# Substitutions in a minibinder against tRNA-specific adenosine deaminase

The starting design is a 92-residue minibinder with no well-defined position on its target, tRNA-specific adenosine deaminase, so we cannot yet say which of its residues touch the enzyme. All structures and binding outcomes here come from computational prediction rather than measurement.

Target sequence: MNRISWDDLFMEMARLMARRSTCLRRQVGAVLVKDNRAVASGYNGPPSGMAHCADLGGCLREKLGVPSGERQELCRALHAEQNAILQLAITGLSGTGATLYVTHYPCFTCAKMLAQLGVRRIVYAEGYPDEFAARFLEETGVEICRYVSS

Starting design: MEVELLQEDEEGEQAAARFTAERGDIILLVLNGPPKELPSGRKRYFAFAVIPTDEGVEPYHFTVEARDLDDALDEVEEVLEELLEEARRRNR

Structure prediction before any mutation:
């Protein structure tokens, strides 16, 4: 039997979304799912229609010497999770009760947004828990687990 | 285009499939069940597809009207072929 699990499918979709990213540091993809229904997706990148970092000659944070993961407000790109959440707003769909499939562990800012959205479960493929995000998700009762392929 | 059914629920209301285009492009598709019953007796299936294009990967939400799941997948294939051709035209 060549059937894959629903988790396998949606993580594969998140990985495909990540390939859309032109970020020079990390390509991240995300899919929001409710009752096995994909309701939103995203990858890290600038708002639609804007120039990508490669077209502008590099990453601003890198040019300023900012360590990886710091001063994210200086990046023109939105995170994959943020773009997925915004797609719900654009399309008028609810993300309450959803599972997020994301290629990398979410940062604290994204964890706060996901909790406020009412996400119940986060499945991530790569990266290590951010200390603040992990503690926050535990406090809010949002389940987070590392993806394990079937 | 080749179609591989990856997952189906017991009622045939939700399904996942991989479509492989002639150029080797892979499209992942979910029919987001349950379908809506229509007065005609046909059903409206809600689809979500992630389509790789020359410019990257694009998500698409759309519907197809069909008698059953097999018919719905045929309708989906036609939509996906059109979307791929449209994306390729934009890059020329």
């Amino acid at each position: 039997m060549n059937r894959i699990s629903w988790d396998d499918l949606f993580m594969e979709m998140a990985r495909l979304m990540a390939r859309r990213s032109t970020c020079l540091r990390r390509q991240v993809g995300a899919v929001l799912v409710k009752d096995n229904r994909a309701v939103a997706s995203g990858y890290n990148g600038p708002p639609s229609g804007m120039a990508h970092c490669a077209d502008l000659g590099g990453c601003l944070r890198e040019k300023l010497g900012v360590p990886s993961g710091e001063r994210q407000e200086l990046c023109r790109a939105l995170h994959a999770e943020q773009n997925a959440i915004l797609q719900l707003a654009i399309t008028g769909l609810s993300g309450t009760g959803a599972t997020l499939y994301v290629t990398h562990y979410p940062c604290f800012t994204c964890a706060k947004m996901l909790a406020q959205l009412g996400v119940r479960r986060i499945v991530y493929a790569e990266g290590y828990p951010d200390e603040f995000a992990a503690r926050f998700l535990e406090e809010t009762g949002v389940e987070i687990c590392r993806y394990v392929s079937s | 285009m080749e179609v591989e059914l990856l997952q189906e629920d017991e009622e045939g209301e939700q399904a996942a499939a991989r479509f492989t285009a002639e150029r080797g492009d892979i499209i992942l598709l979910v029919l987001n069940g349950p379908p809506k019953e229509l007065p005609s007796g046909r059903k409206r299936y809600f689809a979500f597809a992630v389509i790789p294009t020359d410019e990257g990967v694009e998500p698409y939400h759309f519907t197809v009207e069909a008698r059953d799941l097999d018919d719905a997948l045929d309708e989906v294939e036609e939509v996906l072929e059109e979307l791929l051709e449209e994306a390729r035209r934009r890059n020329r």

Each variant is built on the current lead and compared with it, and substitutions always refer to the binder.

## N32I/E58Q

Asn32 lies in a binder loop and Glu58 in strand 6, neither with an identifiable partner. With isoleucine and glutamine in their places, the variant is expected to be a weaker binder than the start. It also lacks a settled position, so there are no contacts to explain the decline.

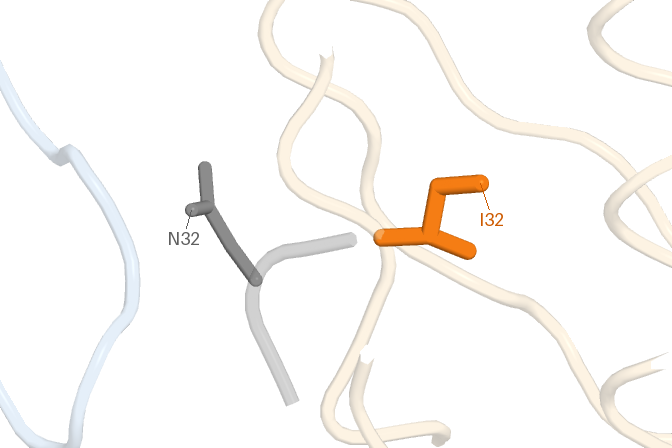
N32I, with the old binder overlaid on the new pose and no target residue near enough to draw; close-ups show old side chains in gray, new ones in orange and target residues in blue. Only one of the repeated predictions is pictured each time, with dashes for its possible hydrogen bonds; the text goes by what most predictions agree on, which may be fewer bonds.

## N32R/P59F

The same loop asparagine becomes arginine, while Pro59 in strand 6, also without known contacts, becomes phenylalanine. We again expect a weaker binder. The placement remains uncertain, and the effects of the two substitutions cannot be separated.

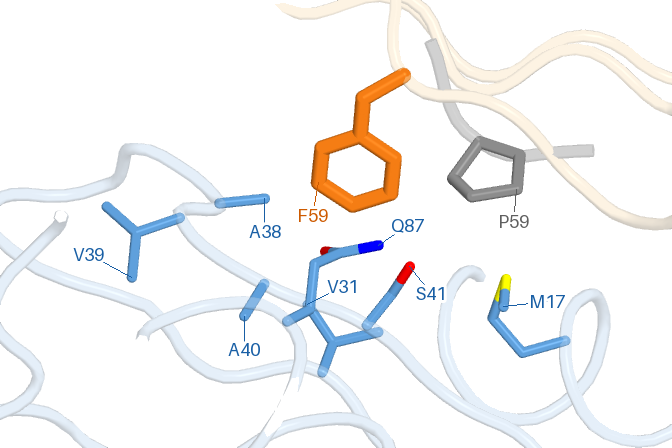
P59F with target Met17, Val31, Ala38 to Ser41 and Gln87.

## R18I/P34K

Isoleucine replaces Arg18 in strand 2 and lysine replaces the loop residue Pro34, neither of which has an assigned partner. This pair is expected to weaken binding. No reliable complex emerges to show why.

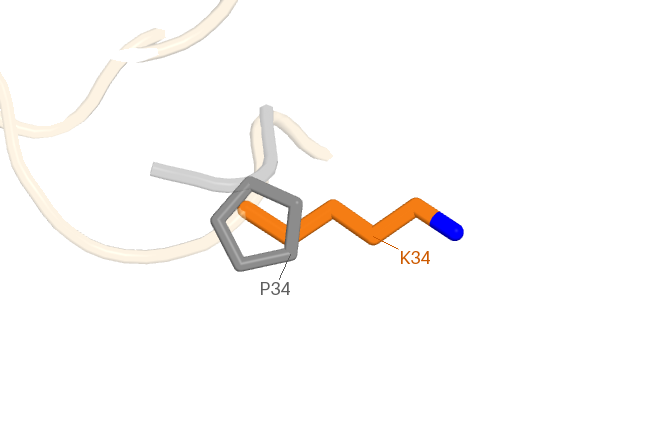
P34K, with the old binder overlaid on the new pose and no target residue within drawing distance.

## L6Y

Leu6 in strand 1, its contacts still undefined, gives way to a larger aromatic side chain. The result is predicted to be a weaker binder, with a position too uncertain to interpret. The starting design remains the current lead.

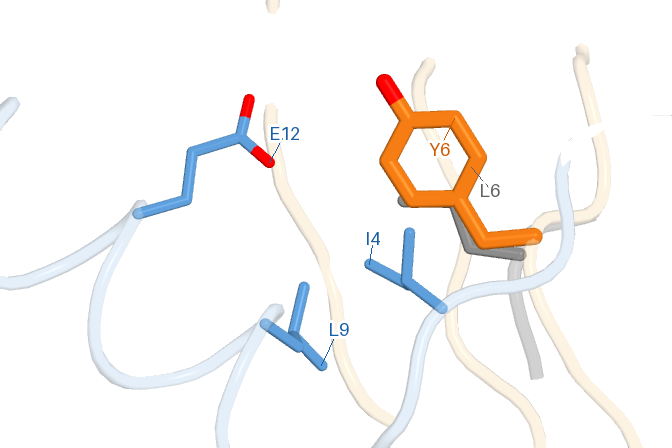
L6Y with target Ile4, Leu9 and Glu12.

## G12R

Gly12, a loop residue with no known target contact, becomes arginine. This variant is expected to be a stronger binder and becomes the current lead. The binder now takes a defined position, although Arg12 itself only grazes target Asp35. So light a contact hardly explains the gain; replacing a flexible glycine may instead help organize the loop.

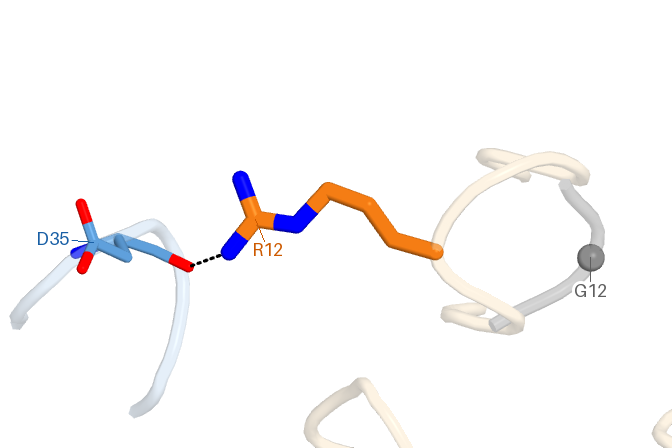
G12R beside target Asp35, with the old binder overlaid on the new pose.

## Q7H

In the current lead, Gln7 in strand 1 hydrogen-bonds to the backbone of target Ile4 and rests against target Trp6. Histidine here is expected to make a weaker binder. The defined placement disappears, perhaps because a rigid ring cannot reproduce the reach and hydrogen-bond geometry of the glutamine amide.

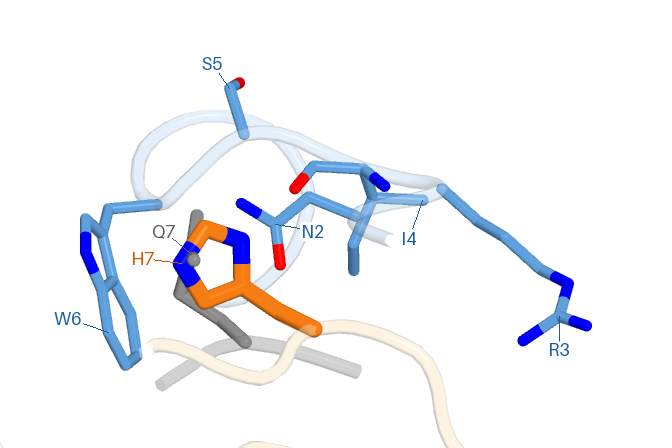
Q7H with target residues Asn2 through Trp6.

## R12H

Histidine now replaces binder Arg12, which brushes target Asp35. Predicted binding is about the same, and arginine stays. His12 makes no persistent target contact, suggesting that the earlier gain owes little to touching Asp35.

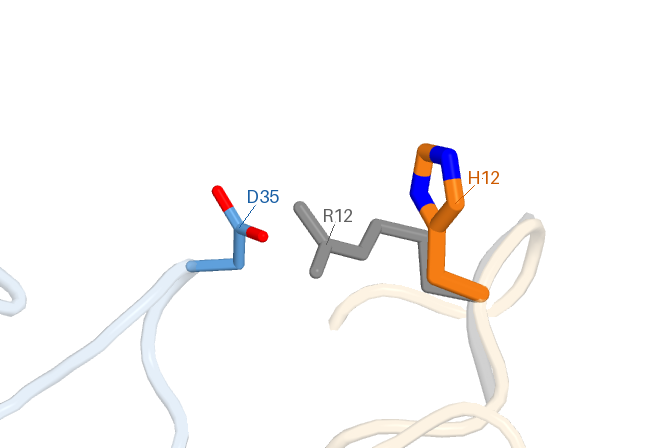
R12H near target Asp35.

## L5Q

Leu5 in strand 1, in only glancing contact with target Asn2, becomes glutamine. The variant is expected to be a much weaker binder, and it no longer docks reliably. That small contact does not account for the loss. The leucine may support the binder's own fold in a way a polar side chain cannot.

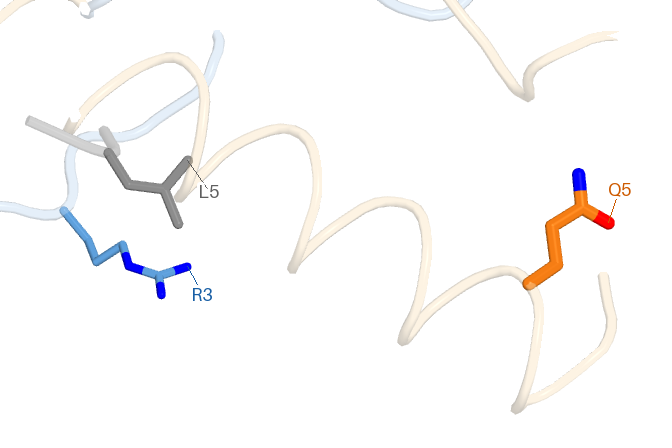
L5Q near target Arg3, with the variant overlaid on the earlier pose.

## N32G

Binder Asn32 now lies against target Arg37 and hydrogen-bonds to the backbone of target Ala38. Removing its side chain is expected to give a much stronger binder, and G12R/N32G becomes the current lead.

Gly32 only skims target Asp35, Asn36 and Arg37, but its surroundings rearrange. Binder Gly33 gains a backbone-to-backbone hydrogen bond with Asp35, while binder Gln14 trades its bond to the Asn36 backbone for bonds to the Asp35 backbone and the Asn36 side chain. Binder Ala16 loses contact with target Trp6, and binder Arg18 loses its salt bridge to target Glu12. Glycine's small size and conformational freedom probably let the two loops fit together well enough to outweigh those losses.

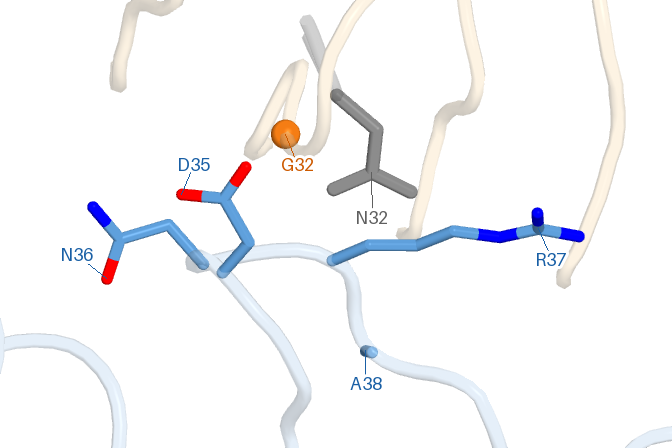
N32G with target Asp35, Asn36, Arg37 and Ala38.

## L6F

Binder Leu6 sits against target Ile4, and their backbones share a hydrogen bond. With phenylalanine there, we expect a weaker binder. Phe6 still touches Ile4 and binder Ala16 regains target Trp6, but the backbone bond is gone. A bulky ring may disturb the alignment of strand 1, which would also fit the earlier tyrosine result.

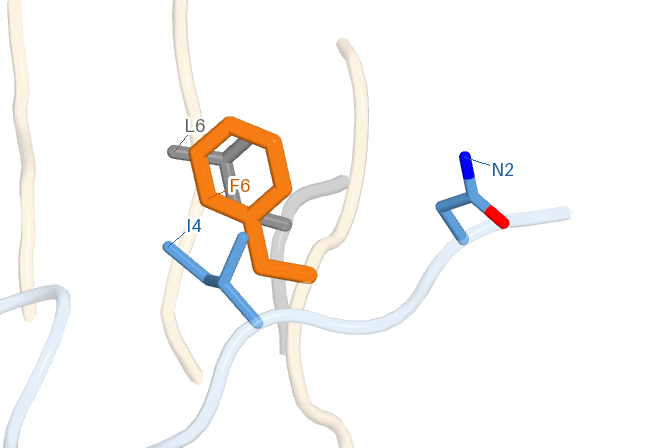
L6F with target Asn2 and Ile4.

## R12E

In the current lead, Arg12 forms a salt bridge with target Asp35, and glutamate reverses its charge. The variant is expected to bind about equally well, so the lead is unchanged. Glu12 has no lasting target contact, while binder Val57 picks up target Arg20. Since histidine and glutamate each match arginine, what counts here seems to be having a residue other than glycine.

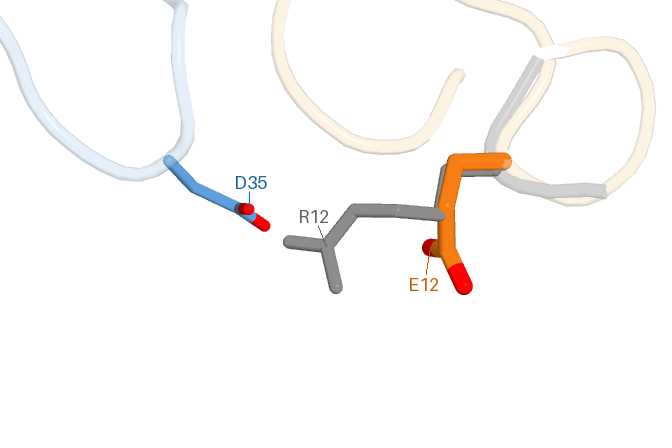
R12E near target Asp35.

## V30R/G32S

Val30 in strand 3 nestles among target Trp6, Leu9, Phe10 and Met13, while binder Gly32 skims target Asp35 to Arg37. Changing them to arginine and serine is expected to produce a far weaker binder. No dependable placement remains. Burying a charge against that hydrophobic helix face is a likely cause, but serine could also undo the loop fit that glycine allows.

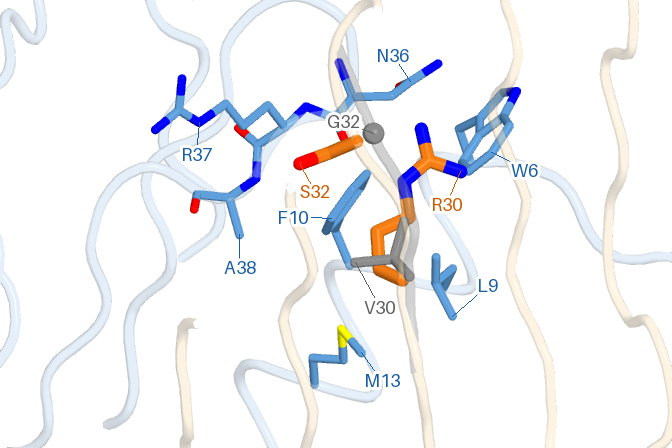
V30R/G32S overlaid on the earlier pose, with target Trp6, Leu9, Phe10, Met13 and Asn36 to Ala38.

## E8K

Glu8 in strand 1, which only just reaches target Arg3, becomes lysine. Expected binding is essentially unchanged, and the substitution is not kept. Lys8 hydrogen-bonds to Arg3 through its own backbone, so side-chain charge appears to matter little here.

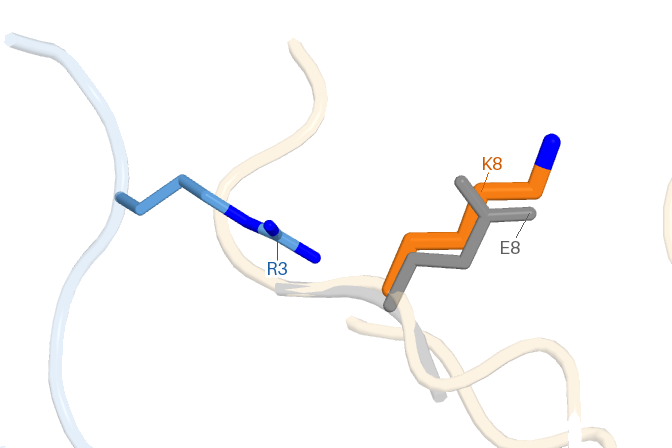
E8K beside target Arg3.

## H61T

His61 in strand 6 lies against target Ala38 and Ala40 and hydrogen-bonds to target Ser41, Gln87 and the Ala38 backbone. The threonine variant is expected to be a much weaker binder. Thr61 holds no stable contact with the target, and binder Phe48 also loses target Val31. The short, branched side chain presumably cannot span the distance that the ring covers.

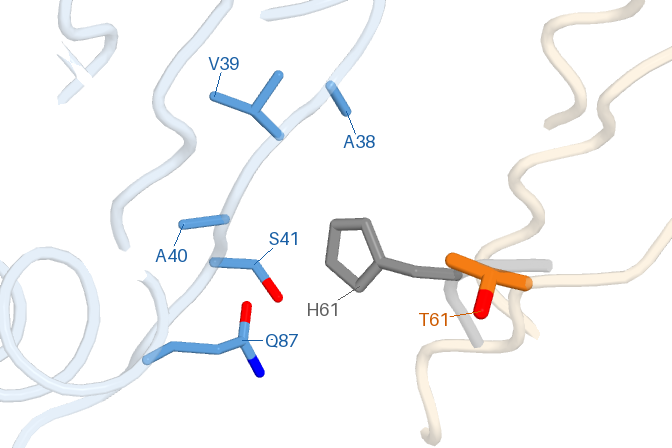
H61T with target Ala38 to Ser41 and Gln87.

## V30A/H61Y

Alanine replaces binder Val30, which touches target Trp6, Leu9, Phe10 and Met13, and tyrosine replaces binder His61 at target Ala38, Ala40, Ser41 and Gln87. Together they are expected to make a stronger binder, and both pass into the current lead.

Ala30 keeps only Phe10. Tyr61 retains the packing against both alanines and the hydrogen bonds to Ser41 and Gln87, adds packing against Gln87, and bonds to the backbone of Ser41 instead of Ala38. Elsewhere, binder Ala16, Pro52 and Val57 gain contacts with target Trp6, Leu16 and Arg20, respectively, while binder Phe48 loses target Val31 and Ser41. A smaller residue at one site and a longer one at the other may let the sheet settle differently along the target helix, though neither substitution can be credited alone.

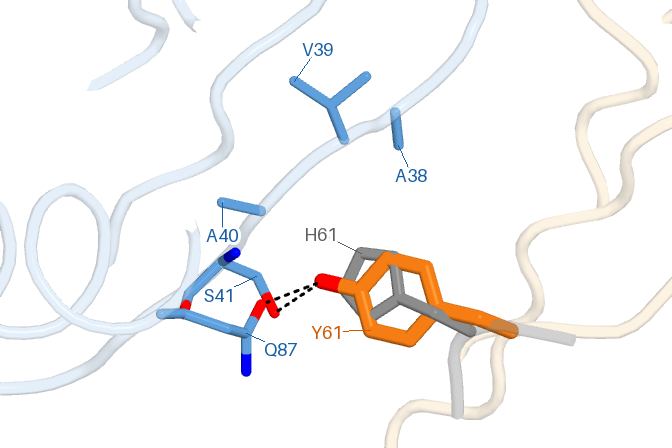
H61Y with target Ala38 to Ser41 and Gln87.

## F46Y/P59K

Phe46 in strand 5 leans on target Arg37, and Pro59 in strand 6 fits against target Met17 and Arg20. With tyrosine and lysine in their places, a far weaker binder is expected. The complex loses its defined arrangement. Lysine may suit the compact proline site poorly, or the added hydroxyl may be hard to accommodate; the pair does not tell us which.

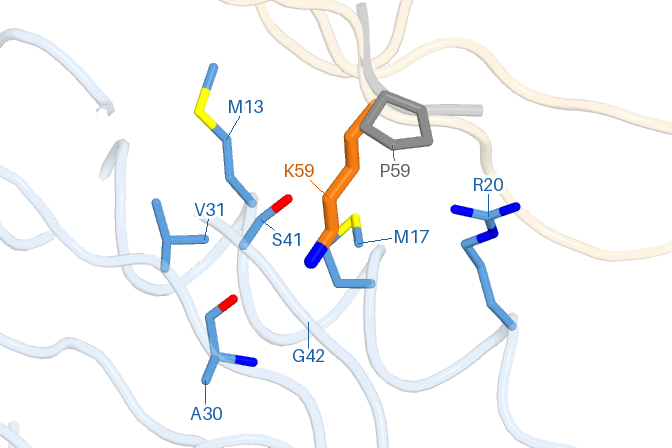
P59K overlaid on the earlier pose, with target residues including Met13, Met17, Arg20 and Ser41.

## L28R

Leu28 in strand 3 meets Glu12, Met13 and Leu16 on the target helix. An arginine here is expected to make the binder much weaker, and no reliable docking survives. Although it could in principle pair with target Glu12, the cost of putting a charge against methionine and leucine probably dominates.

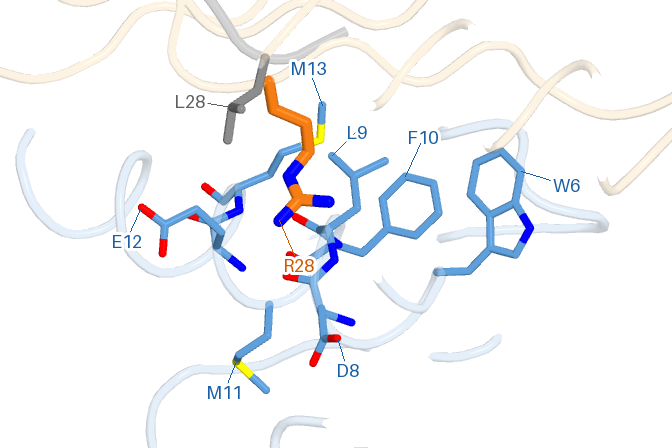
L28R overlaid on the earlier pose, with target Trp6 and Asp8 through Met13.

## The final design and what the target wants

The best design is G12R/V30A/N32G/H61Y. It is expected to be a much stronger binder than the start, and its interface is predicted with confidence.

Final sequence: MEVELLQEDEEREQAAARFTAERGDIILLALGGPPKELPSGRKRYFAFAVIPTDEGVEPYYFTVEARDLDDALDEVEEVLEELLEEARRRNR

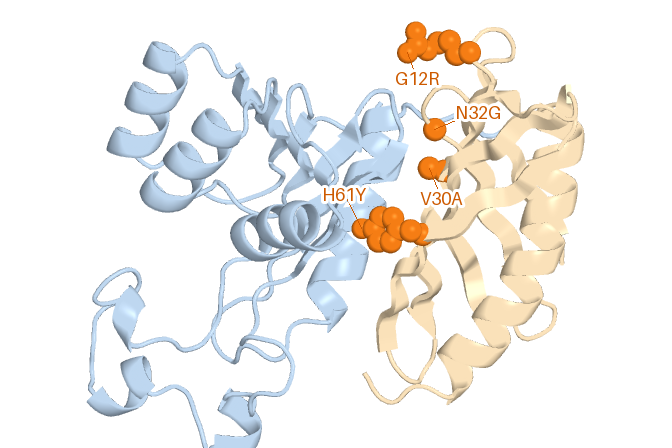
The whole final complex, with the target in pale blue, the binder in pale orange and side chains that differ from the start as orange spheres.

The predictions favor a nonpolar sheet face against the target helix running from Trp6 to Arg20. Binder Ala16, Leu28, Ala30, Phe48, Val50, Pro52, Val57 and Pro59 supply it, with Glu58 adding a salt bridge to target Arg20. Beside it, binder position 61 favors a ring that can both pack and hydrogen-bond, reaching target Ser41 and Gln87 as histidine and tyrosine do.

At the edges, backbone fit appears to matter. Binder Leu6 and Gln7 hold the backbone of target Ile4, and neighboring Leu5 is worth keeping despite its scant contact. Glycine is favored at binder position 32, with Gly33 and Gln14 engaging the target's Asp35–Asn36 loop and Phe46 covering target Arg37. Binder positions 8 and 12 accept either charge.

The predictions argue against aromatics at binder position 6, histidine at 7, glycine at 12 and a short side chain at 61. They also warn against positive charge on the nonpolar face, shown directly at position 28 and suggested by the paired substitutions at 30 and 59.